Designing an antibody Fv against an NlpC/P60 family protein

Target, an NlpC/P60 family protein from Kocuria: MAGSAQSYKGSPYVWGGTTPGGWDCSGFTQYVYAQNGIDLPRTAAAQGAAGTPTSNPQPGDLVIQNGGGHVGIYLGNGQMISALNPGQGTQVHPVSAMSVDYYATFA

Starting Fv, numbered sequentially along each chain: VH: EVQLVQSGGGLVQPGRSLRLSCTASGFTFRDGYMSWVRQAPGKGLEWVGFIDTQLYGATTEYAASVKGRFTISRDDSKSIAYLQMNSLKTEDTAVYYCTRVENSVTYWGQGTLVTVSS VL: DVVMTQSPLSLPVTPGEPASISCRSSQSLLHVSGINVLDWYLQKPGQSPQLLIYLASNRFSGVPDRFSGSGSGTDFTLKISRVEAEDVGVYYCMQNLDPVIYTFGPGTKVDIK

The predicted pose of the binder on its target:
Amino acid sequence: MAGSAQSYKGSPYVWGGTTPGGWDCSGFTQYVYAQNGIDLPRTAAAQGAAGTPTSNPQPGDLVIQNGGGHVGIYLGNGQMISALNPGQGTQVHPVSAMSVDYYATFA
Amino acid sequence: EVQLVQSGGGLVQPGRSLRLSCTASGFTFRDGYMSWVRQAPGKGLEWVGFIDTQLYGATTEYAASVKGRFTISRDDSKSIAYLQMNSLKTEDTAVYYCTRVENSVTYWGQGTLVTVSS
Amino acid sequence: DVVMTQSPLSLPVTPGEPASISCRSSQSLLHVSGINVLDWYLQKPGQSPQLLIYLASNRFSGVPDRFSGSGSGTDFTLKISRVEAEDVGVYYCMQNLDPVIYTFGPGTKVDIK
Repeated sequence: MAGSAQSYKGSPYVWGGTTPGGWDCSGFTQYVYAQNGIDLPRTAAAQGAAGTPTSNPQPGDLVIQNGGGHVGIYLGNGQMISALNPGQGTQVHPVSAMSVDYYATFA
Repeated sequence: EVQLVQSGGGLVQPGRSLRLSCTASGFTFRDGYMSWVRQAPGKGLEWVGFIDTQLYGATTEYAASVKGRFTISRDDSKSIAYLQMNSLKTEDTAVYYCTRVENSVTYWGQGTLVTVSS
Repeated sequence: DVVMTQSPLSLPVTPGEPASISCRSSQSLLHVSGINVLDWYLQKPGQSPQLLIYLASNRFSGVPDRFSGSGSGTDFTLKISRVEAEDVGVYYCMQNLDPVIYTFGPGTKVDIK
């Protein structure tokens, strides 16, 4: 999960997209989880609701941020990968870059 | 060039069924969701529903006005999206458009008229 | 449910003059990524809708530069700097902040005086 997610660093951000050629935040997580046999719902808030909240996130768990408006994949050590916005694309960044609502696991 | 070519419309009686087809070209059909939008004569545009990719389970969502009567499906091997319309009502009379988002841009088919009349 | 409104609903225009159409949403269309998820369409008589402006302010390929979009959050404007006869039709704003669910405004009919 976490390792395969990092292979998409640099992929462009496209609103409504769900593939490596262009995706939004929840489209990115949908794709990575689908490659690992887990079907996520389309929106960031719905993805968080489908998982189990955890206070001890593991690499590969979802990070739900900004009031359910953003989602990414936890990498451990306070780092995550997400599709941020059209200017920045998909990149590795600290979880502290945005307000964390909670972590969700599908383990 | 992105193209959406529609077929399957016509005149039907209330209570009957009709299936619309939307054939896609100029992009990788399987990689994106497909949507349907309709326009009653002299009226505005109304979203009908969508179908997600097979990769994401081909899940669907529908407007309340058609839920339970309409079914959206897709055949990725033929690059076709379908709208199955059952239990048709006179208020379903409209031009039906299929749509596809590519790179933040929504593309529209040419429209297919469905007339539901006694 | 997101409610979209447009003003005016009917806009008679004189060719060569500017025109402005307002669109208002019951919820903010500004996504946390910094984009406003609001498109503008023109439906010319007898045709399917055609995209003019996407994501509030981006002109679609081939759209004349007399068309411009602006606004953020709940209030958006389409402007035509000099109306031409070919600009006649119904203008719709559309939101898809839940990216798979479209909500259209009621339309603004633009017609020559």

All structures and binding outcomes here were estimated by computation, and none was measured.

1. After the replacements VH aspartate 31 to leucine and VH tyrosine 56 to aspartate, the Fv was predicted to bind far more loosely than the starting design, the first reference. VH Asp31 had rested against target Thr19, while VH Tyr56 had hydrogen-bonded to the backbone of target Thr18 and lain against Thr18, Gln30, Tyr31 and Ala34. The candidate could not be placed reliably on the target. Trading a well-packed ring for a short, charged group was a plausible cause, but the two replacements were not separated.

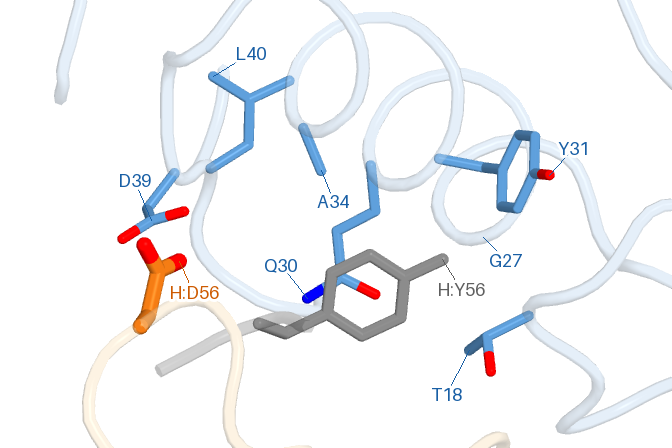
VH tyrosine 56 to aspartate, laid onto the earlier pose near target Thr18, Gln30 and Tyr31, with the old side chain gray, the new one orange and target residues blue. In every panel, a dashed line is a polar contact in that particular model; a bond that most other predictions lack is treated as absent in the text.

2. When VH valine 101 to proline, VL isoleucine 35 to phenylalanine and VL leucine 97 to isoleucine were introduced, the computed verdict was severe impairment. VL Ile35 had touched target Trp15 and Pro86, VL Leu97 had also met Trp15, and VH Val101 had lacked a steady partner. No dependable model of the complex emerged, so disturbed packing around Trp15 was only a possible explanation. The reference stayed.

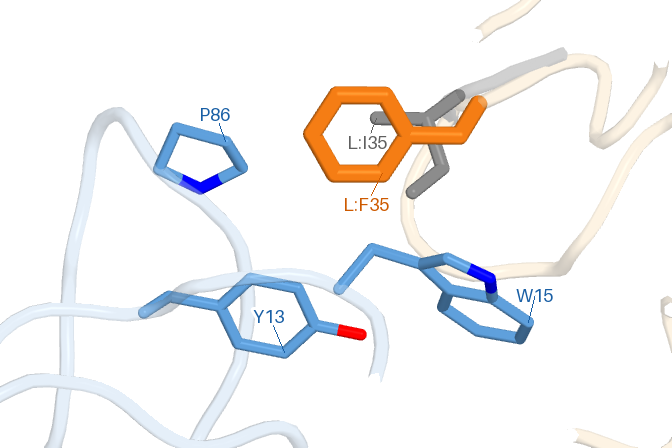
VL isoleucine 35 to phenylalanine, with target Tyr13, Trp15 and Pro86.

3. The VL valine 32 to phenylalanine candidate looked like a step backward in the prediction and was dropped. Valine had fitted against target Asn66 and Gly69. A benzyl group may have been too large for that spot, although the candidate's position was too uncertain to show this.

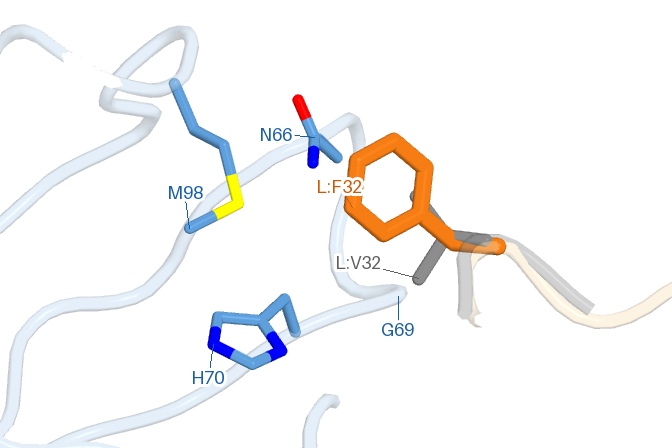
VL valine 32 to phenylalanine, with target Asn66, Gly69, His70 and Met98.

4. After VH tyrosine 33 to phenylalanine, the Fv was expected to bind more tightly, and it became the reference. Either ring only grazed target Gly16, while VL Pro99 gained packing against that glycine. The hydroxyl thus appeared dispensable, though the contacts of VH residue 33 did not themselves explain the gain.

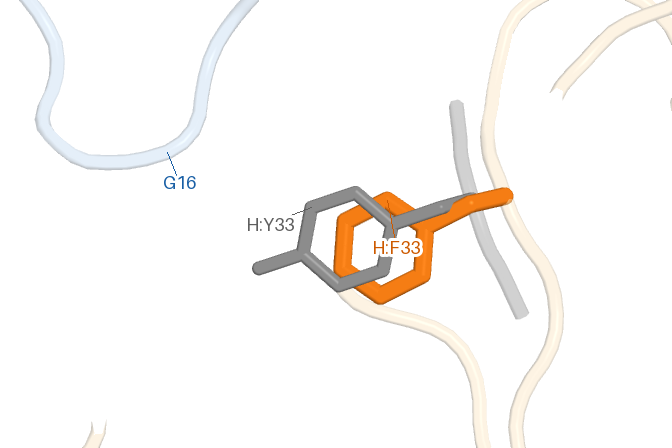
VH tyrosine 33 to phenylalanine, with target Gly16.

5. With VH phenylalanine 33 to glutamine, VH tyrosine 56 to phenylalanine and VL proline 99 to alanine, the predicted verdict was a large loss of binding. VH Phe33 had only brushed the target, but VH Tyr56 had hydrogen-bonded to target Thr18, and VL Pro99 had met target Trp15, Gly16 and Arg42. Removing the tyrosine hydroxyl or the proline ring could have weakened these contacts. With three changes and no trustworthy structure, the cause remained open, and none was kept.

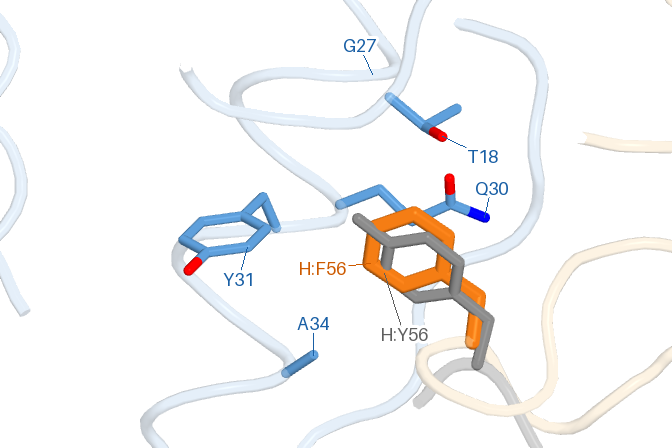
VH tyrosine 56 to phenylalanine, with target Thr18, Gln30, Tyr31 and Ala34.

6. The candidate combining VH aspartate 31 to asparagine, VH leucine 55 to glycine and VH valine 101 to tyrosine looked like a large improvement in modelled binding and became the reference. VH Asn31 hydrogen-bonded through its backbone to target Gln30, whereas aspartate had grazed Thr19. VH Gly55 gave up leucine's packing against target Tyr31 and Ala34 and just reached Asp39. VH Tyr101 packed against and hydrogen-bonded to target Trp15, where valine had made no steady contact. The whole Fv also shifted: VH Tyr56 left target Thr18 and Gln30, VH Arg30 formed a salt bridge with target Asp39, and VH Phe33 and Asp52 met target Arg42 and Pro41, respectively. The gain may have come from this whole rearrangement and could not be credited to one replacement.

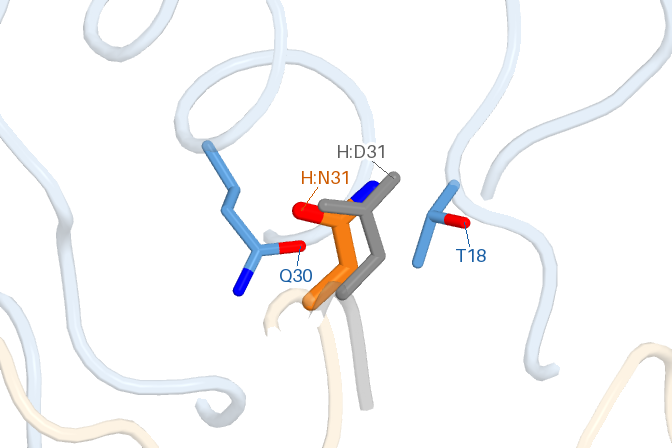
VH aspartate 31 to asparagine near target Thr18 and Gln30, with the old binder laid onto the new pose.

7. After VL isoleucine 35 to phenylalanine alone, predicted binding was much looser, and isoleucine was retained. Both side chains touched target Tyr13, Trp15 and Pro86, so the contacts did not account for the loss. Perhaps a branched aliphatic group fitted among these rings better than a larger, flat one.

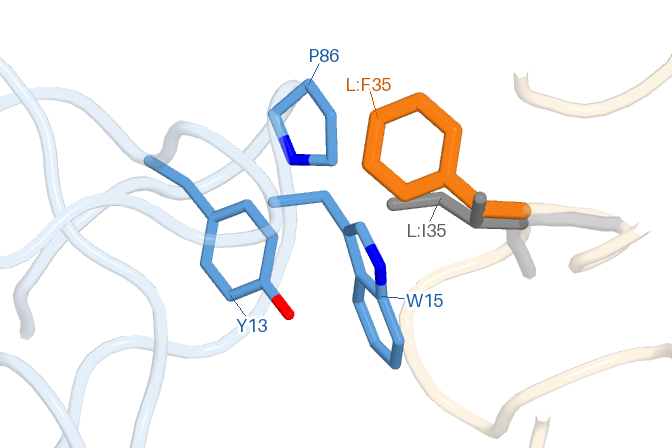
VL isoleucine 35 to phenylalanine, beside target Tyr13, Trp15 and Pro86.

8. When VH tyrosine 101 to histidine, VH glutamate 102 to aspartate and VL leucine 55 to lysine were introduced, the computed verdict was strong impairment. VH His101 hydrogen-bonded to the backbone of target Trp15 and touched Gly16, but lacked tyrosine's packing against Trp15. VH Asp102 lost glutamate's faint contacts with target Gly16 and Thr18, while VL Lys55 still met Trp15, now bringing a charge near it. The Fv shifted, returning VH Tyr56 to target Thr18 and breaking the salt bridge to Asp39. Less hydrophobic surroundings for Trp15 may have contributed. The reference was unchanged.

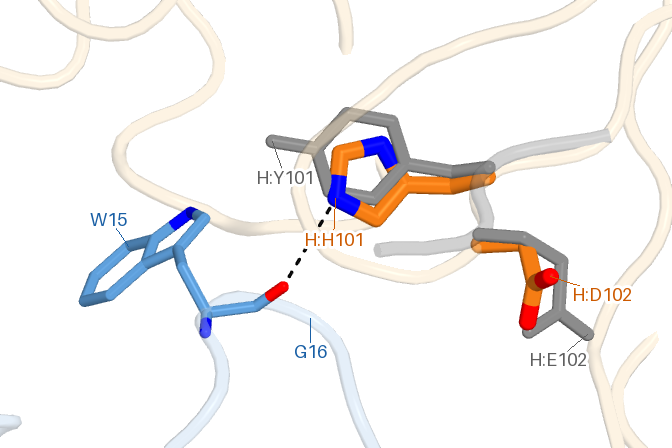
VH tyrosine 101 to histidine and glutamate 102 to aspartate near target Trp15 and Gly16, with the old binder laid onto the new pose.

9. The VL proline 99 to leucine candidate looked like an improvement in the prediction and was carried forward. In the reference, proline had packed only against target Thr43, whereas leucine reached Trp15 and Arg42 as well. Nearby, VL Val100 gained contact with target Thr43, although VL Ile35 lost Trp15. The longer nonpolar side chain probably helped by bridging two target loops.

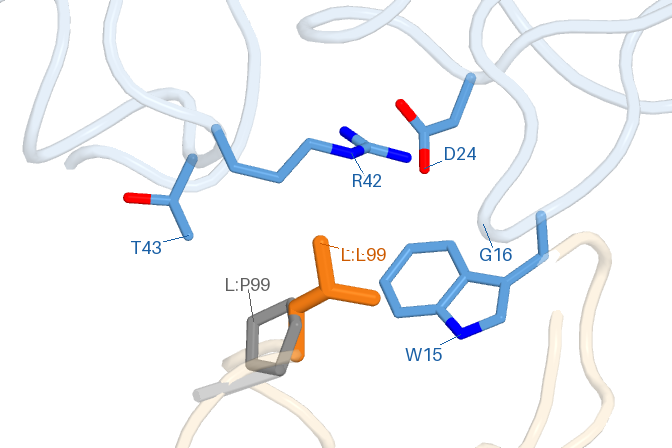
VL proline 99 to leucine, with target Trp15, Arg42 and Thr43.

10. After VH tyrosine 56 to isoleucine and VH tyrosine 101 to phenylalanine, the Fv was predicted to bind more tightly and became the reference. VH Tyr56 had lain against target Ile38, Pro41, Ala50 and Phe106; isoleucine instead made a hydrogen bond between its backbone and that of target Asp39. VH Phe101 lost the hydrogen bond to target Trp15 but kept the packing against Trp15 and Gly16, suggesting that the ring mattered more than the hydroxyl. VL Ser33 also regained a hydrogen bond to target Tyr13, and VL Ile35 returned to Trp15. Neither replacement was tested alone.

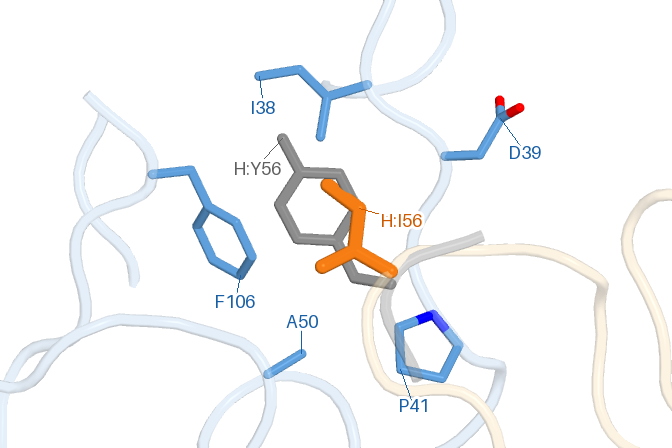
VH tyrosine 56 to isoleucine, with target Ile38, Asp39, Pro41, Ala50 and Phe106.

11. With VL leucine 99 to asparagine, the verdict was a steep fall in computed binding, so leucine stayed. Asparagine kept contact with target Trp15 but lost Arg42 and Thr43, and the backbone bond between VH Ile56 and target Asp39 disappeared. Since the two side chains branch alike, the result suggested a need for nonpolar bulk here.

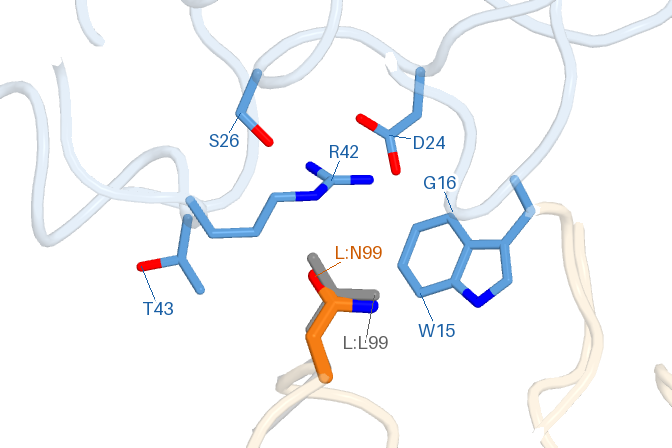
VL leucine 99 to asparagine, with target Trp15, Arg42 and Thr43.

12. Frankly, the VH aspartate 52 to asparagine candidate looked like a long step backward in the prediction, and it was discarded. Aspartate had rested against target Pro41 and hydrogen-bonded to the backbone of Arg42; with asparagine, no reliable binding arrangement was found. The amide preserved size but removed the charge and turned an acceptor into a donor, so the carboxylate itself was probably important.

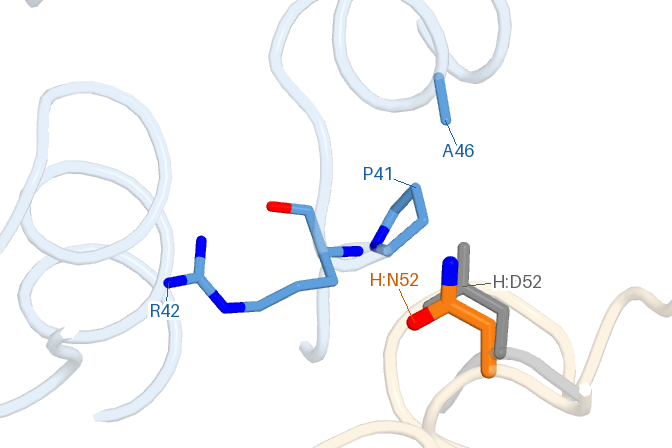
VH aspartate 52 to asparagine, laid onto the earlier pose near target Pro41, Arg42 and Ala46.

13. After VH arginine 30 to glutamate, VH phenylalanine 101 to glutamine and VH serine 104 to methionine, the Fv was expected to bind far more loosely, and the reference stood. Arginine had paired with target Asp39, phenylalanine had covered Trp15 and Gly16, and serine had hydrogen-bonded to the Trp15 backbone. Charge repulsion, lost aromatic packing and crowding were all plausible, but the complex was too uncertain to distinguish them.

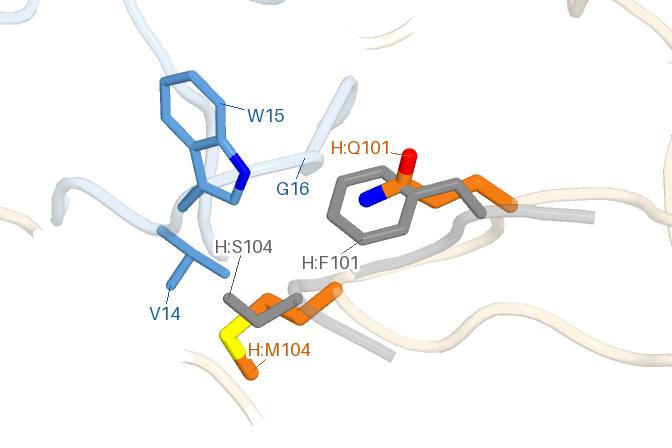
VH serine 104 to methionine and phenylalanine 101 to glutamine, with target Val14, Trp15 and Gly16.

14. When VH alanine 58 to isoleucine, VL leucine 99 to valine and VL valine 100 to leucine were introduced, the modelled verdict was impairment, and none was kept. VH Ile58 lost alanine's light touch on target Pro41, and VL Leu100 met Thr43 as valine had. VL Val99 held target Trp15 and Thr43 but no longer reached Arg42. Its shorter reach may have mattered, as may the lost hydrogen bond between VL Ser33 and target Tyr13.

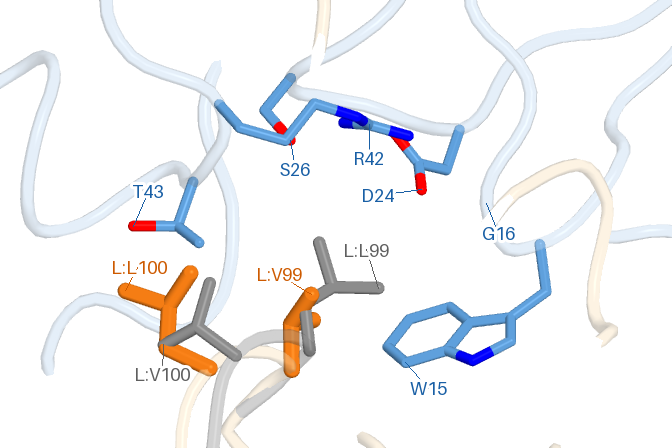
VL leucine 99 to valine and valine 100 to leucine, with target Trp15, Arg42 and Thr43.

15. The VH glycine 57 to proline candidate looked like a setback in predicted binding, so glycine remained. Glycine had skimmed target Ala50, whereas proline made no steady contact, and neighbouring VH Ile56 lost its backbone bond to target Asp39. Proline's restricted backbone may have disfavored the loop shape needed for that bond.

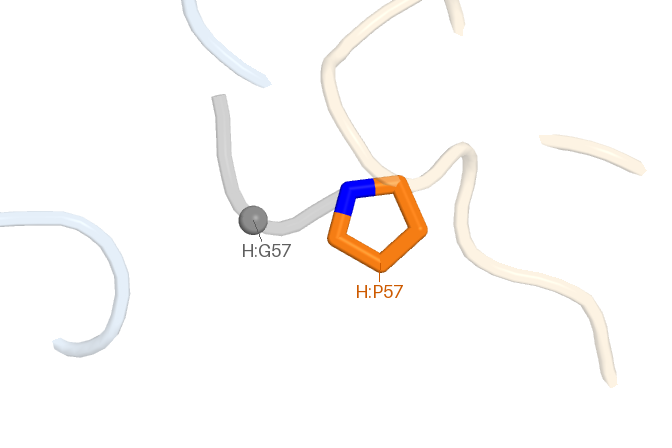
VH glycine 57 to proline, with the old binder laid onto the new pose and no target residue near enough to draw.

The best design was candidate 10, predicted to bind far better than the start, with a confidently modelled interface. It carried VH Asn31, Phe33, Gly55, Ile56 and Phe101, together with VL Leu99.

Its sequence was: VH: EVQLVQSGGGLVQPGRSLRLSCTASGFTFRNGFMSWVRQAPGKGLEWVGFIDTQGIGATTEYAASVKGRFTISRDDSKSIAYLQMNSLKTEDTAVYYCTRFENSVTYWGQGTLVTVSS VL: DVVMTQSPLSLPVTPGEPASISCRSSQSLLHVSGINVLDWYLQKPGQSPQLLIYLASNRFSGVPDRFSGSGSGTDFTLKISRVEAEDVGVYYCMQNLDLVIYTFGPGTKVDIK

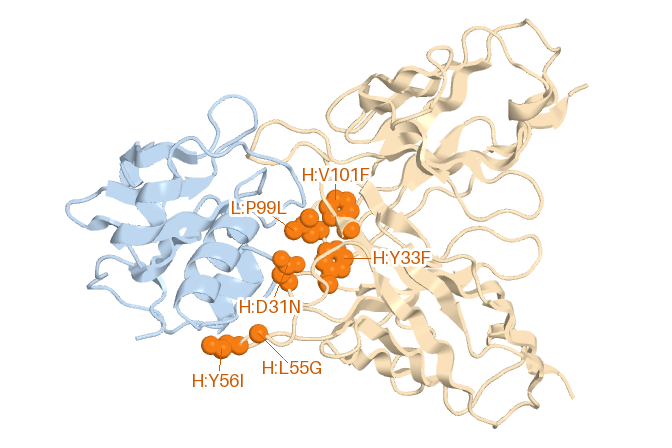
The final complex, with the target pale blue, the binder pale orange and side chains that differ from the start as orange spheres.

Overall, the predictions favored a largely nonpolar enclosure for target Trp15: phenylalanine or tyrosine at VH 101, isoleucine at VL 35 and leucine at VL 99, long enough to reach target Arg42 and Thr43 too. VL His31, Val37 and Leu55 completed it. Small polar side chains supplied hydrogen bonds, from VH Ser104 to the Trp15 backbone and from VL Ser33 to target Tyr13.

Along target Asp39 to Arg42, the favored design had a positive charge at VH 30, phenylalanine at VH 33, a carboxylate at VH 52 and a backbone hydrogen bond at VH 56, next to a flexible glycine. Single replacements argued against phenylalanine at VL 32 or 35, asparagine at VL 99 or VH 52, and proline at VH 57. Charge reversal at VH 30, histidine or glutamine at VH 101 and bulk at VH 104 also appeared unfavorable in the predictions, but were seen only alongside other changes.